The target is bacterial gamma-carboxymuconolactone decarboxylase.

Target sequence: MTGHTGTSFPESRQFKDPEKQTRQKGAILTLDEEAIRNRTQETAKKLFGKGVKMDPPYLTWKAFDRELANDFSMFITGNLYSRTVLTLPERQMAACAILGAIRATDELKLHVNAALNVGCDPRKLTEIFFQMAPYAGMPAVNEALAVFREVLEEREEWPIARETAP

Starting minibinder: MSAEEDAALARRLALEIVDRAERGELTDEEAKEMVERFAEEHGFPLPGAYTVVYVYIGQIKEARR

The predicted pose of the binder on its target:
Amino acid sequence: MTGHTGTSFPESRQFKDPEKQTRQKGAILTLDEEAIRNRTQETAKKLFGKGVKMDPPYLTWKAFDRELANDFSMFITGNLYSRTVLTLPERQMAACAILGAIRATDELKLHVNAALNVGCDPRKLTEIFFQMAPYAGMPAVNEALAVFREVLEEREEWPIARETAP
Amino acid sequence: MSAEEDAALARRLALEIVDRAERGELTDEEAKEMVERFAEEHGFPLPGAYTVVYVYIGQIKEARR
Repeated sequence: MTGHTGTSFPESRQFKDPEKQTRQKGAILTLDEEAIRNRTQETAKKLFGKGVKMDPPYLTWKAFDRELANDFSMFITGNLYSRTVLTLPERQMAACAILGAIRATDELKLHVNAALNVGCDPRKLTEIFFQMAPYAGMPAVNEALAVFREVLEEREEWPIARETAP
Repeated sequence: MSAEEDAALARRLALEIVDRAERGELTDEEAKEMVERFAEEHGFPLPGAYTVVYVYIGQIKEARR
């Protein structure tokens, strides 16, 4: 188990990891294609079945190159988002933090909406965006909060509810 | 096929799914099969097909509320 590539190991980056999770994972994928298909459909429905106002980026990818679009949609939606070590809300919160920090506002809007669709607590999203400050600065935080409020307003969920009222 | 043509095809399928579901004439399994046939016919990988079609289903339902 090697979670690190030591700086003294230029040749030992990832290739020494013959976990080739792909080999073991490839056998799993081969054995259970129907289950992957069903999870993929349910994942897409949960994340993107409500509130999305833009065309999905997949359409643009496919227009450039169908094989690349296939490969990346299988990797992201088919494989990555179907994994359960993180719950869907946790996975979407991580995505929101990253997208906010790199200022990718169209993608951020998509993923804020996805987080809300899968039941992420809006107060946790607030914490995530403010936590960006020491790493990405307040301008990134302010922009992420603006996107977040816009999504909440479009969903008719602004302002954020506090804890369940007694 | 262009992104606009793909979008139009996906919207047409989404509309058919919403219409039949609102009439109680479509099960979840049947809808899944419609998306899978669409994906095969139009060269969509299955995750991409689900994402695009479900986005448009959501848009249609929201426009009708």

The structures and binding effects below, however plausible, are computed predictions rather than measurements.

Q: Judge the T51F candidate: does predicted binding to the target drop?

A: No, it holds steady. In the binder's third helix, Thr51 rests against target Phe48 and Pro56. The larger Phe51 keeps both and also reaches target Pro57, but the extra nonpolar contact brings no clear gain. The parent sequence stays.

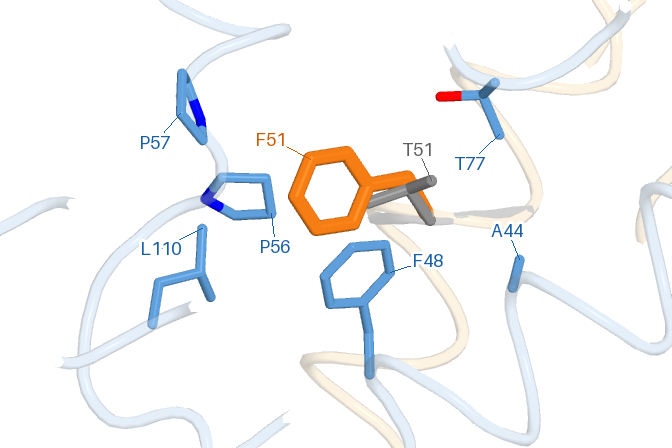
T51F near target Phe48, Pro56 and Pro57, with the old side chain gray, the new one orange and target residues blue. The close-ups each come from a single predicted structure, whose polar contacts are dashed; the text counts only contacts that most of the models share.

Q: Does G48A raise, lower or preserve predicted binding?

A: It raises it. Binder Gly48, early in the third helix, only grazes target Tyr58 and Ser73. Ala48 sits against Tyr58 and makes a backbone hydrogen bond to Ser73, although binder Pro47 loses touch with that serine. The methyl probably fills a small gap and steadies the helix. This candidate becomes the parent sequence.

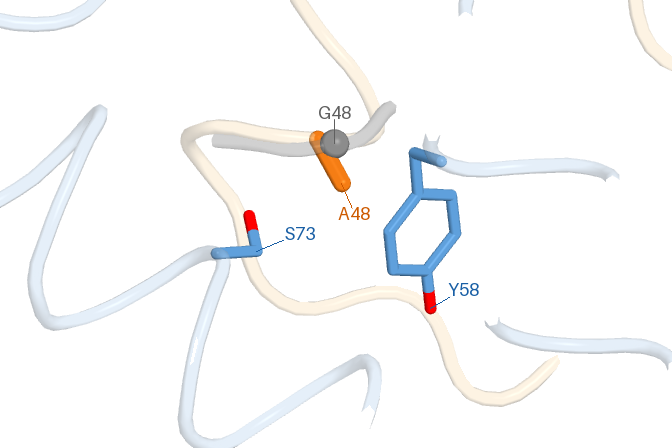
G48A beside target Tyr58 and Ser73.

Q: Is modelled binding worse or better with P45S+T51F?

A: Much better. In the loop before the binder's third helix, Pro45 lies against target Tyr58, Asn70 and Met74. Ser45 gives up Tyr58, keeps the other two, and hydrogen-bonds to target Ser73 and, through the backbone, to Asn70. Binder Gly43 also gains a backbone bond to Asn70, while binder Ala48 loses its bond to Ser73. Phe51 covers target Phe48 and Pro56, where this parent's threonine meets only Phe48.

Since T51F alone was neutral earlier, the loop's new hydrogen bonds are the likelier cause, though the replacements may cooperate. Both join G48A in the parent sequence.

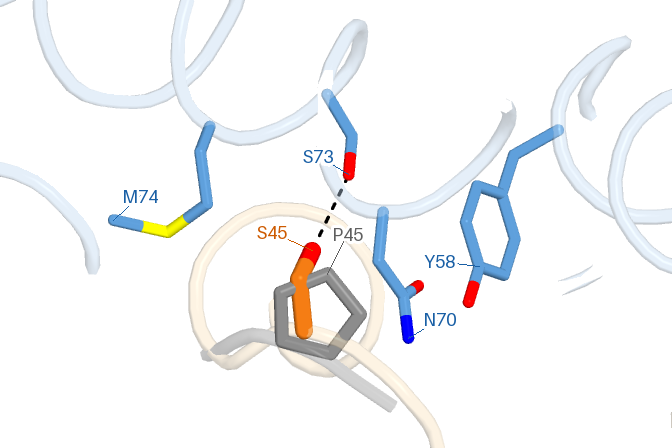
P45S among target Tyr58, Asn70, Ser73 and Met74.

Q: Going by the predictions, would you keep E36W+A48V or drop it?

A: Drop it; predicted binding suffers badly. Glu36, in the binder's second helix, forms a salt bridge with target Arg37, whereas Trp36 hardly reaches that residue. Val48 touches target Ser73 as well as Tyr58, but binder Val52 loses target Leu59. The missing charge pair, crowding by the branched valine, or both could be responsible.

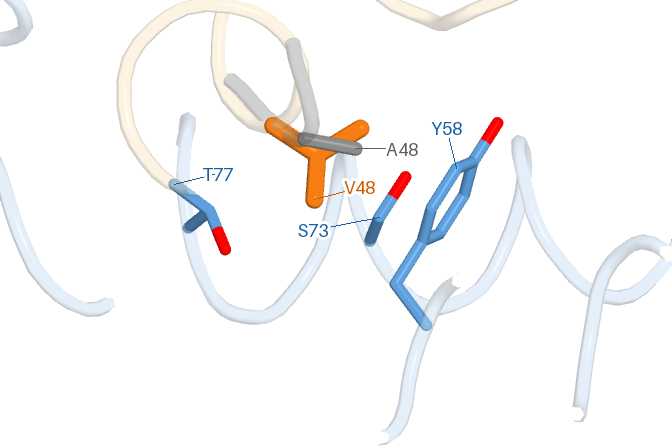
A48V near target Tyr58, Ser73 and Thr77.

Q: Does R11E+G43A reduce the binder's predicted affinity?

A: Yes, it reduces it. Arg11, in the binder's first helix, pairs with target Asp55. Glu11 carries the same charge as that aspartate and makes no lasting contact. In the binder's loop, Ala43 retains glycine's backbone bond to target Asn70. The broken salt bridge is the more obvious suspect, though neither replacement is isolated.

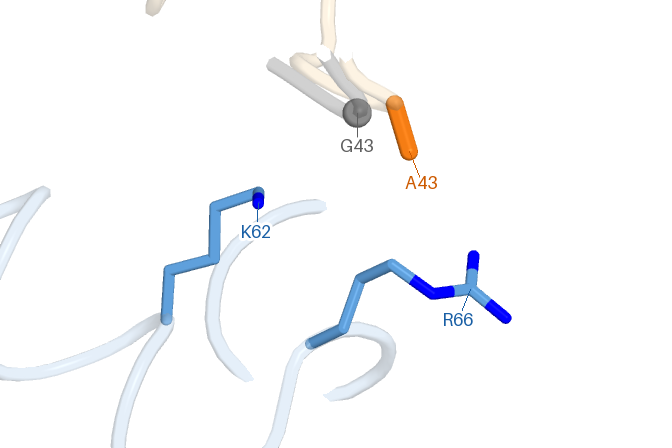
G43A near target Lys62 and Arg66.

Q: Statement: A7V is predicted to impair recognition of the target. True?

A: True, modelled recognition is impaired. Ala7, in the binder's first helix, just brushes target Leu59, and Val7 only brushes Leu59 and Asp55. Meanwhile, binder Ala3 loses Leu59 and binder Arg11 loses its bridge to Asp55. The added bulk may nudge this helix out of position.

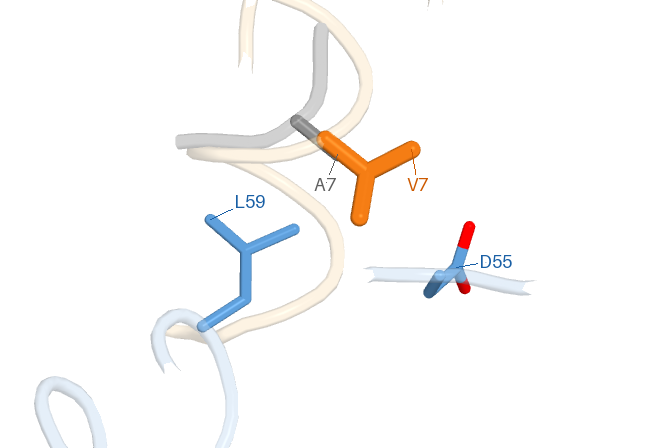
A7V near target Asp55 and Leu59.

Q: Judge D28F: does computed binding drop?

A: No, it holds steady. Asp28, in the binder's second helix, forms a salt bridge with target Lys45; Phe28 leans on target Gln41 instead. The bridges from binder Glu29 and Glu36 to target Arg37 also disappear. Either these charge pairs contribute little or the ring compensates. The parent sequence is unchanged.

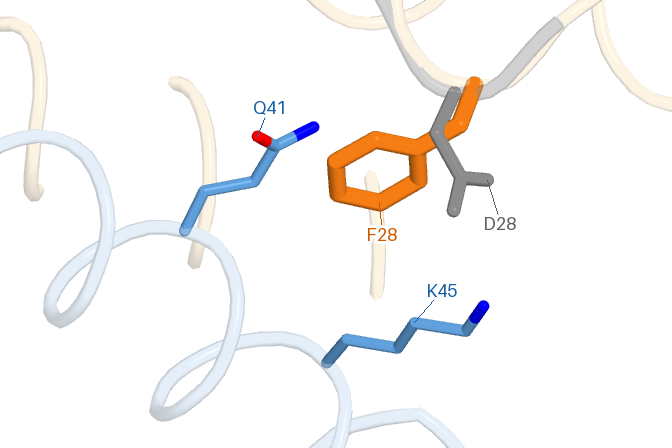
D28F beside target Gln41 and Lys45.

Q: Does K32E+H42N raise, lower or preserve predicted binding?

A: It preserves it. Both positions lie in the binder's second helix. Lys32 contacts target Arg37 and Gln41 and hydrogen-bonds to Asn38, while Glu32 keeps only Gln41, now with a hydrogen bond. Asn42 retains histidine's backbone bond to target Lys62. Binder Glu29 again loses its bridge to Arg37 with no net cost. Neither replacement is adopted.

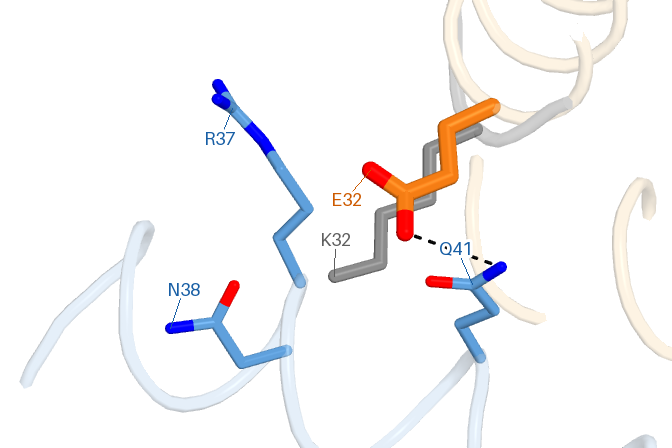
K32E near target Arg37, Asn38 and Gln41.

Q: Is expected binding worse or better with E36K+E62K?

A: Worse. Binder Lys36 loses glutamate's bridge to target Arg37 and finds no stable partner. At the end of the binder's third helix, Glu62 bridges to target Lys53 and hydrogen-bonds to the backbone of target Gly51; Lys62 merely rests against Gly51. Binder Glu33 picks up Arg37, but that does not make up the difference. Placing positive charges near two basic target residues plausibly explains the decline.

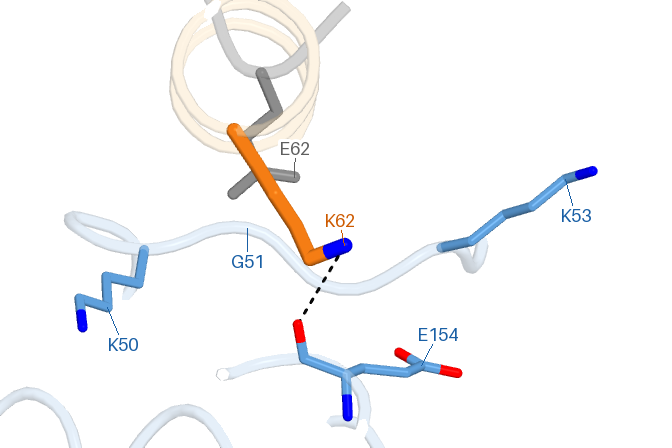
E62K near target Lys50, Gly51, Lys53 and Glu154.

Q: On predicted binding, would you keep R11Y or drop it?

A: Drop it; the prediction worsens sharply. Binder Tyr11 cannot replace arginine's salt bridge to target Asp55 and holds no steady contact. At the binder's far end, Gly58 gains a backbone bond to target Gly51, while Arg65 comes near the like-charged target Lys50. This single replacement suggests that Arg11 matters. The lost bridge may not explain everything, since the Glu11 candidate also lacks it and suffers less.

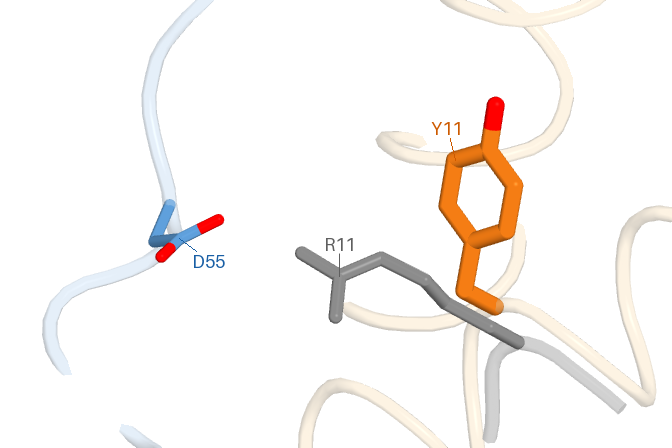
R11Y opposite target Asp55.

Q: Does P47Y+E62D reduce modelled affinity?

A: No, it leaves it about as is. At the start of the binder's third helix, Pro47 nestles against target Thr40, Met74, Thr77 and Gly78. Tyr47 keeps all four and adds target Ile36 and Arg37. The shorter binder Asp62 retains the hydrogen bond to target Gly51 and touches Lys50, but loses the bridge to Lys53. Gains and losses may cancel, or both may be minor. The parent sequence stays.

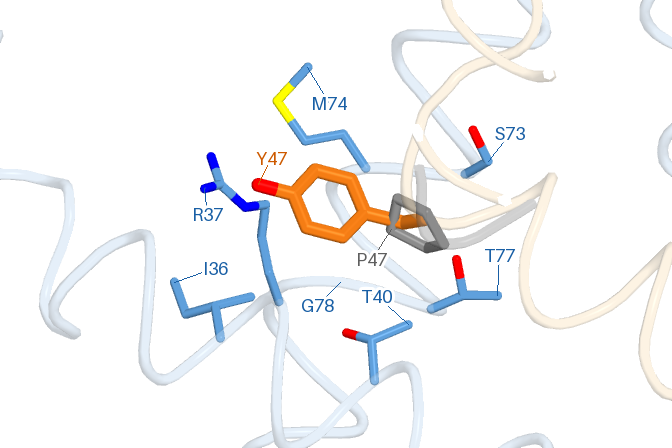
P47Y among target Ile36, Arg37, Thr40, Met74, Thr77 and Gly78.

Q: Statement: D28S+F51D is expected to impair recognition. True?

A: True, predicted recognition is severely impaired. Binder Ser28 gives up the bridge to target Lys45. Binder Asp51 still meets target Phe48 and hydrogen-bonds to Thr77, but loses Pro56. Because D28F removed the same bridge harmlessly, the likelier problem is a charge placed in a largely nonpolar patch that accepts threonine or phenylalanine.

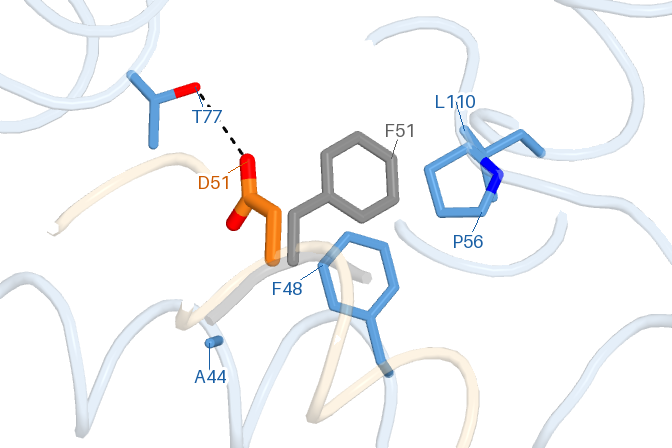
F51D near target Phe48, Pro56, Thr77 and Leu110.

Q: Judge A48H+Y50F: does predicted binding drop?

A: Yes, it drops steeply. Binder His48 keeps target Tyr58, adds Ser73 and hydrogen-bonds to Thr77. Nearby, binder Phe50 lacks tyrosine's hydroxyl but still lies against target Thr40 and Gln41. The contacts alone do not explain the fall. As with Val48, a larger side chain may crowd a space that suits alanine, but neither is tested alone.

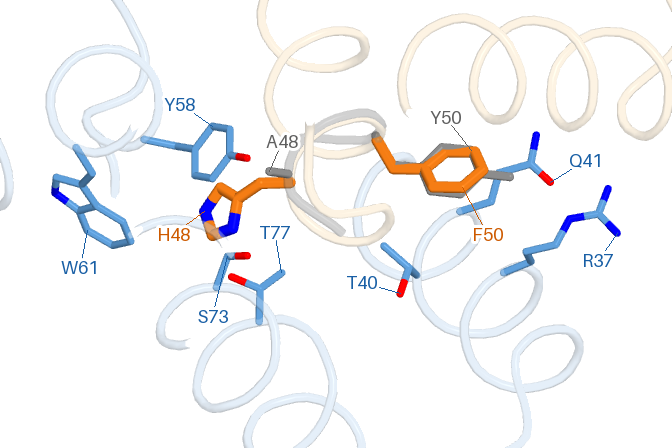
A48H+Y50F near target Thr40, Gln41, Tyr58, Ser73 and Thr77.

Q: Does F44I+V52L raise, lower or preserve computed binding?

A: It lowers it greatly. From the binder's loop, Phe44 spans target Tyr58, Leu59 and Lys62, whereas Ile44 reaches only Tyr58. In the binder's third helix, Leu52 adds Tyr58 to valine's contacts with target Pro56 and Leu59. Binder His42 also loses its backbone bond to Lys62. The broad ring is probably hard to replace, although the longer leucine could disturb the fit too.

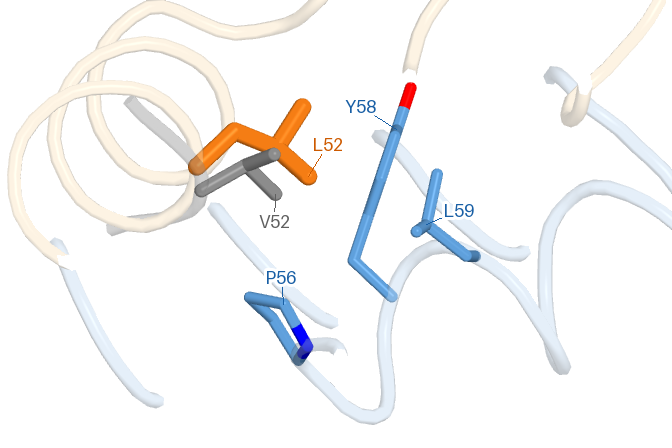
V52L against target Pro56, Tyr58 and Leu59.

Q: Is predicted binding worse or better with R11Y+Q59A?

A: Much worse. Binder Tyr11 again forfeits the bridge to target Asp55. Gln59, in the binder's third helix, hydrogen-bonds to the backbone of target Val52, which Ala59 scarcely reaches. Binder Tyr54 also loses its bond to target Gln41. R11Y causes a large decline by itself, so the value of Gln59 remains unclear.

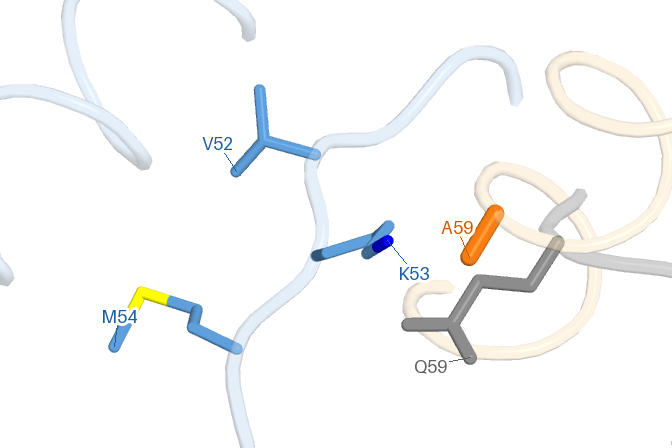
Q59A near target Val52, Lys53 and Met54.

Q: Going by the model, would you keep H42K+Y56H or drop it?

A: Drop it; predicted binding suffers heavily. Binder Lys42 retains the backbone bond to target Lys62, though it brings a like charge. Tyr56, in the binder's third helix, hydrogen-bonds to target Asp55, but the shorter His56 makes no lasting contact, and binder Arg11 loses its bridge as well. Leaving Asp55 without either partner is a plausible cause.

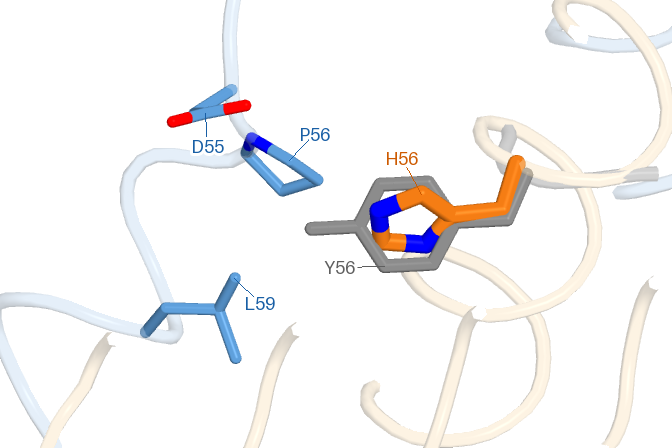
Y56H near target Asp55, Pro56 and Leu59.

Q: Does H42N reduce the binder's expected affinity?

A: No, it leaves it essentially as is. Binder Asn42 makes the same backbone bond to target Lys62 as histidine, and binder Tyr54 loses contact with target Ala44 at no evident cost. A bond made through the main chain can survive a change of side chain, which probably explains the tolerance. The parent sequence stays.

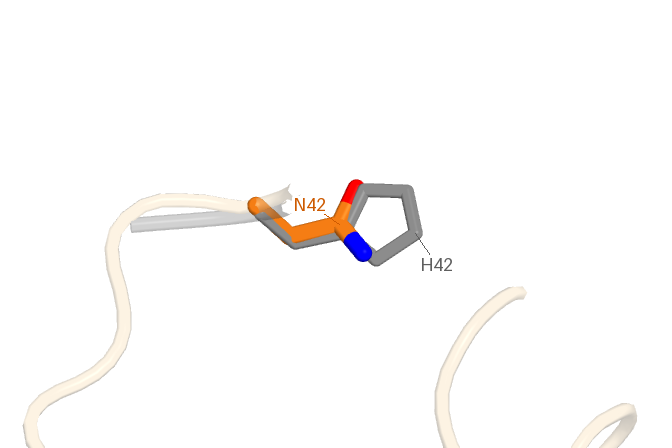
H42N, with no target residue near enough to be drawn.

Q: Statement: D6G+E36I is predicted to impair recognition. True?

A: True, modelled recognition is impaired. Asp6, in the binder's first helix, forms a salt bridge with target Lys62; Gly6 loses it and only skims target Leu59. Binder Ile36 still touches target Arg37 but cannot pair with its charge, and binder Glu29 loses its bridge there too. The lost charge pairs may contribute, as may glycine's tendency to loosen a helix.

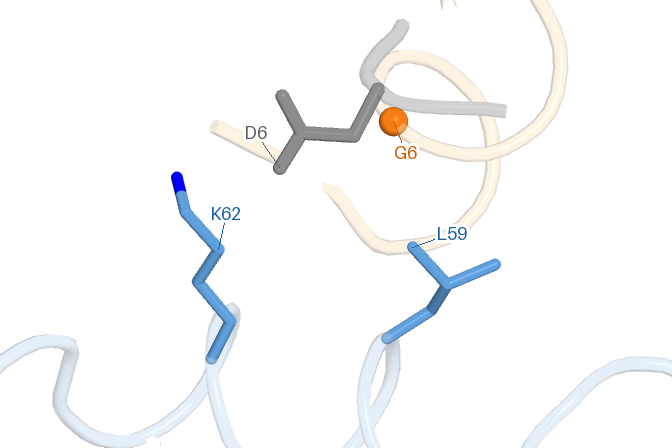
D6G near target Leu59 and Lys62.

The best design overall carries P45S+G48A+T51F and is predicted to bind far better than the starting one.

Final sequence: MSAEEDAALARRLALEIVDRAERGELTDEEAKEMVERFAEEHGFSLPAAYFVVYVYIGQIKEARR

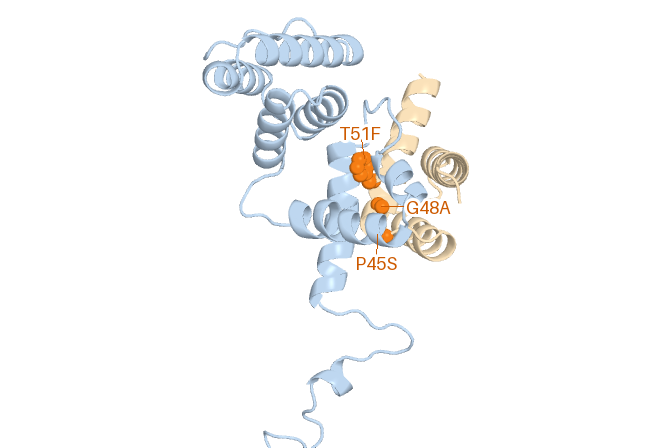
The final complex, with the target pale blue, the binder pale orange and the side chains that differ from the start as orange spheres.

For this target, the predictions favor a close-fitting, largely nonpolar center on the binder: Phe44 across target Tyr58, Leu59 and Lys62, a small Ala48 against target Tyr58, Phe51 against target Phe48 and Pro56, and Val52 against target Pro56 and Leu59. Beside it, they favor a binder loop with Ser45 that hydrogen-bonds to target Asn70 and Ser73.

Around that center, they favor binder Arg11 and Tyr56 as partners for target Asp55, with the clearest evidence for Arg11. Acidic residues at binder positions 6, 36 and 62, facing target Lys62, Arg37 and Lys53, appear worth keeping, though they are changed only in pairs. Binder positions 28, 32, 42 and 47 accept some variation.

The predictions argue against valine at binder position 7 and tyrosine at 11. Less certainly, they also disfavor a negative charge at 11 or 51, anything larger than alanine at 48, and loss of the ring at 44.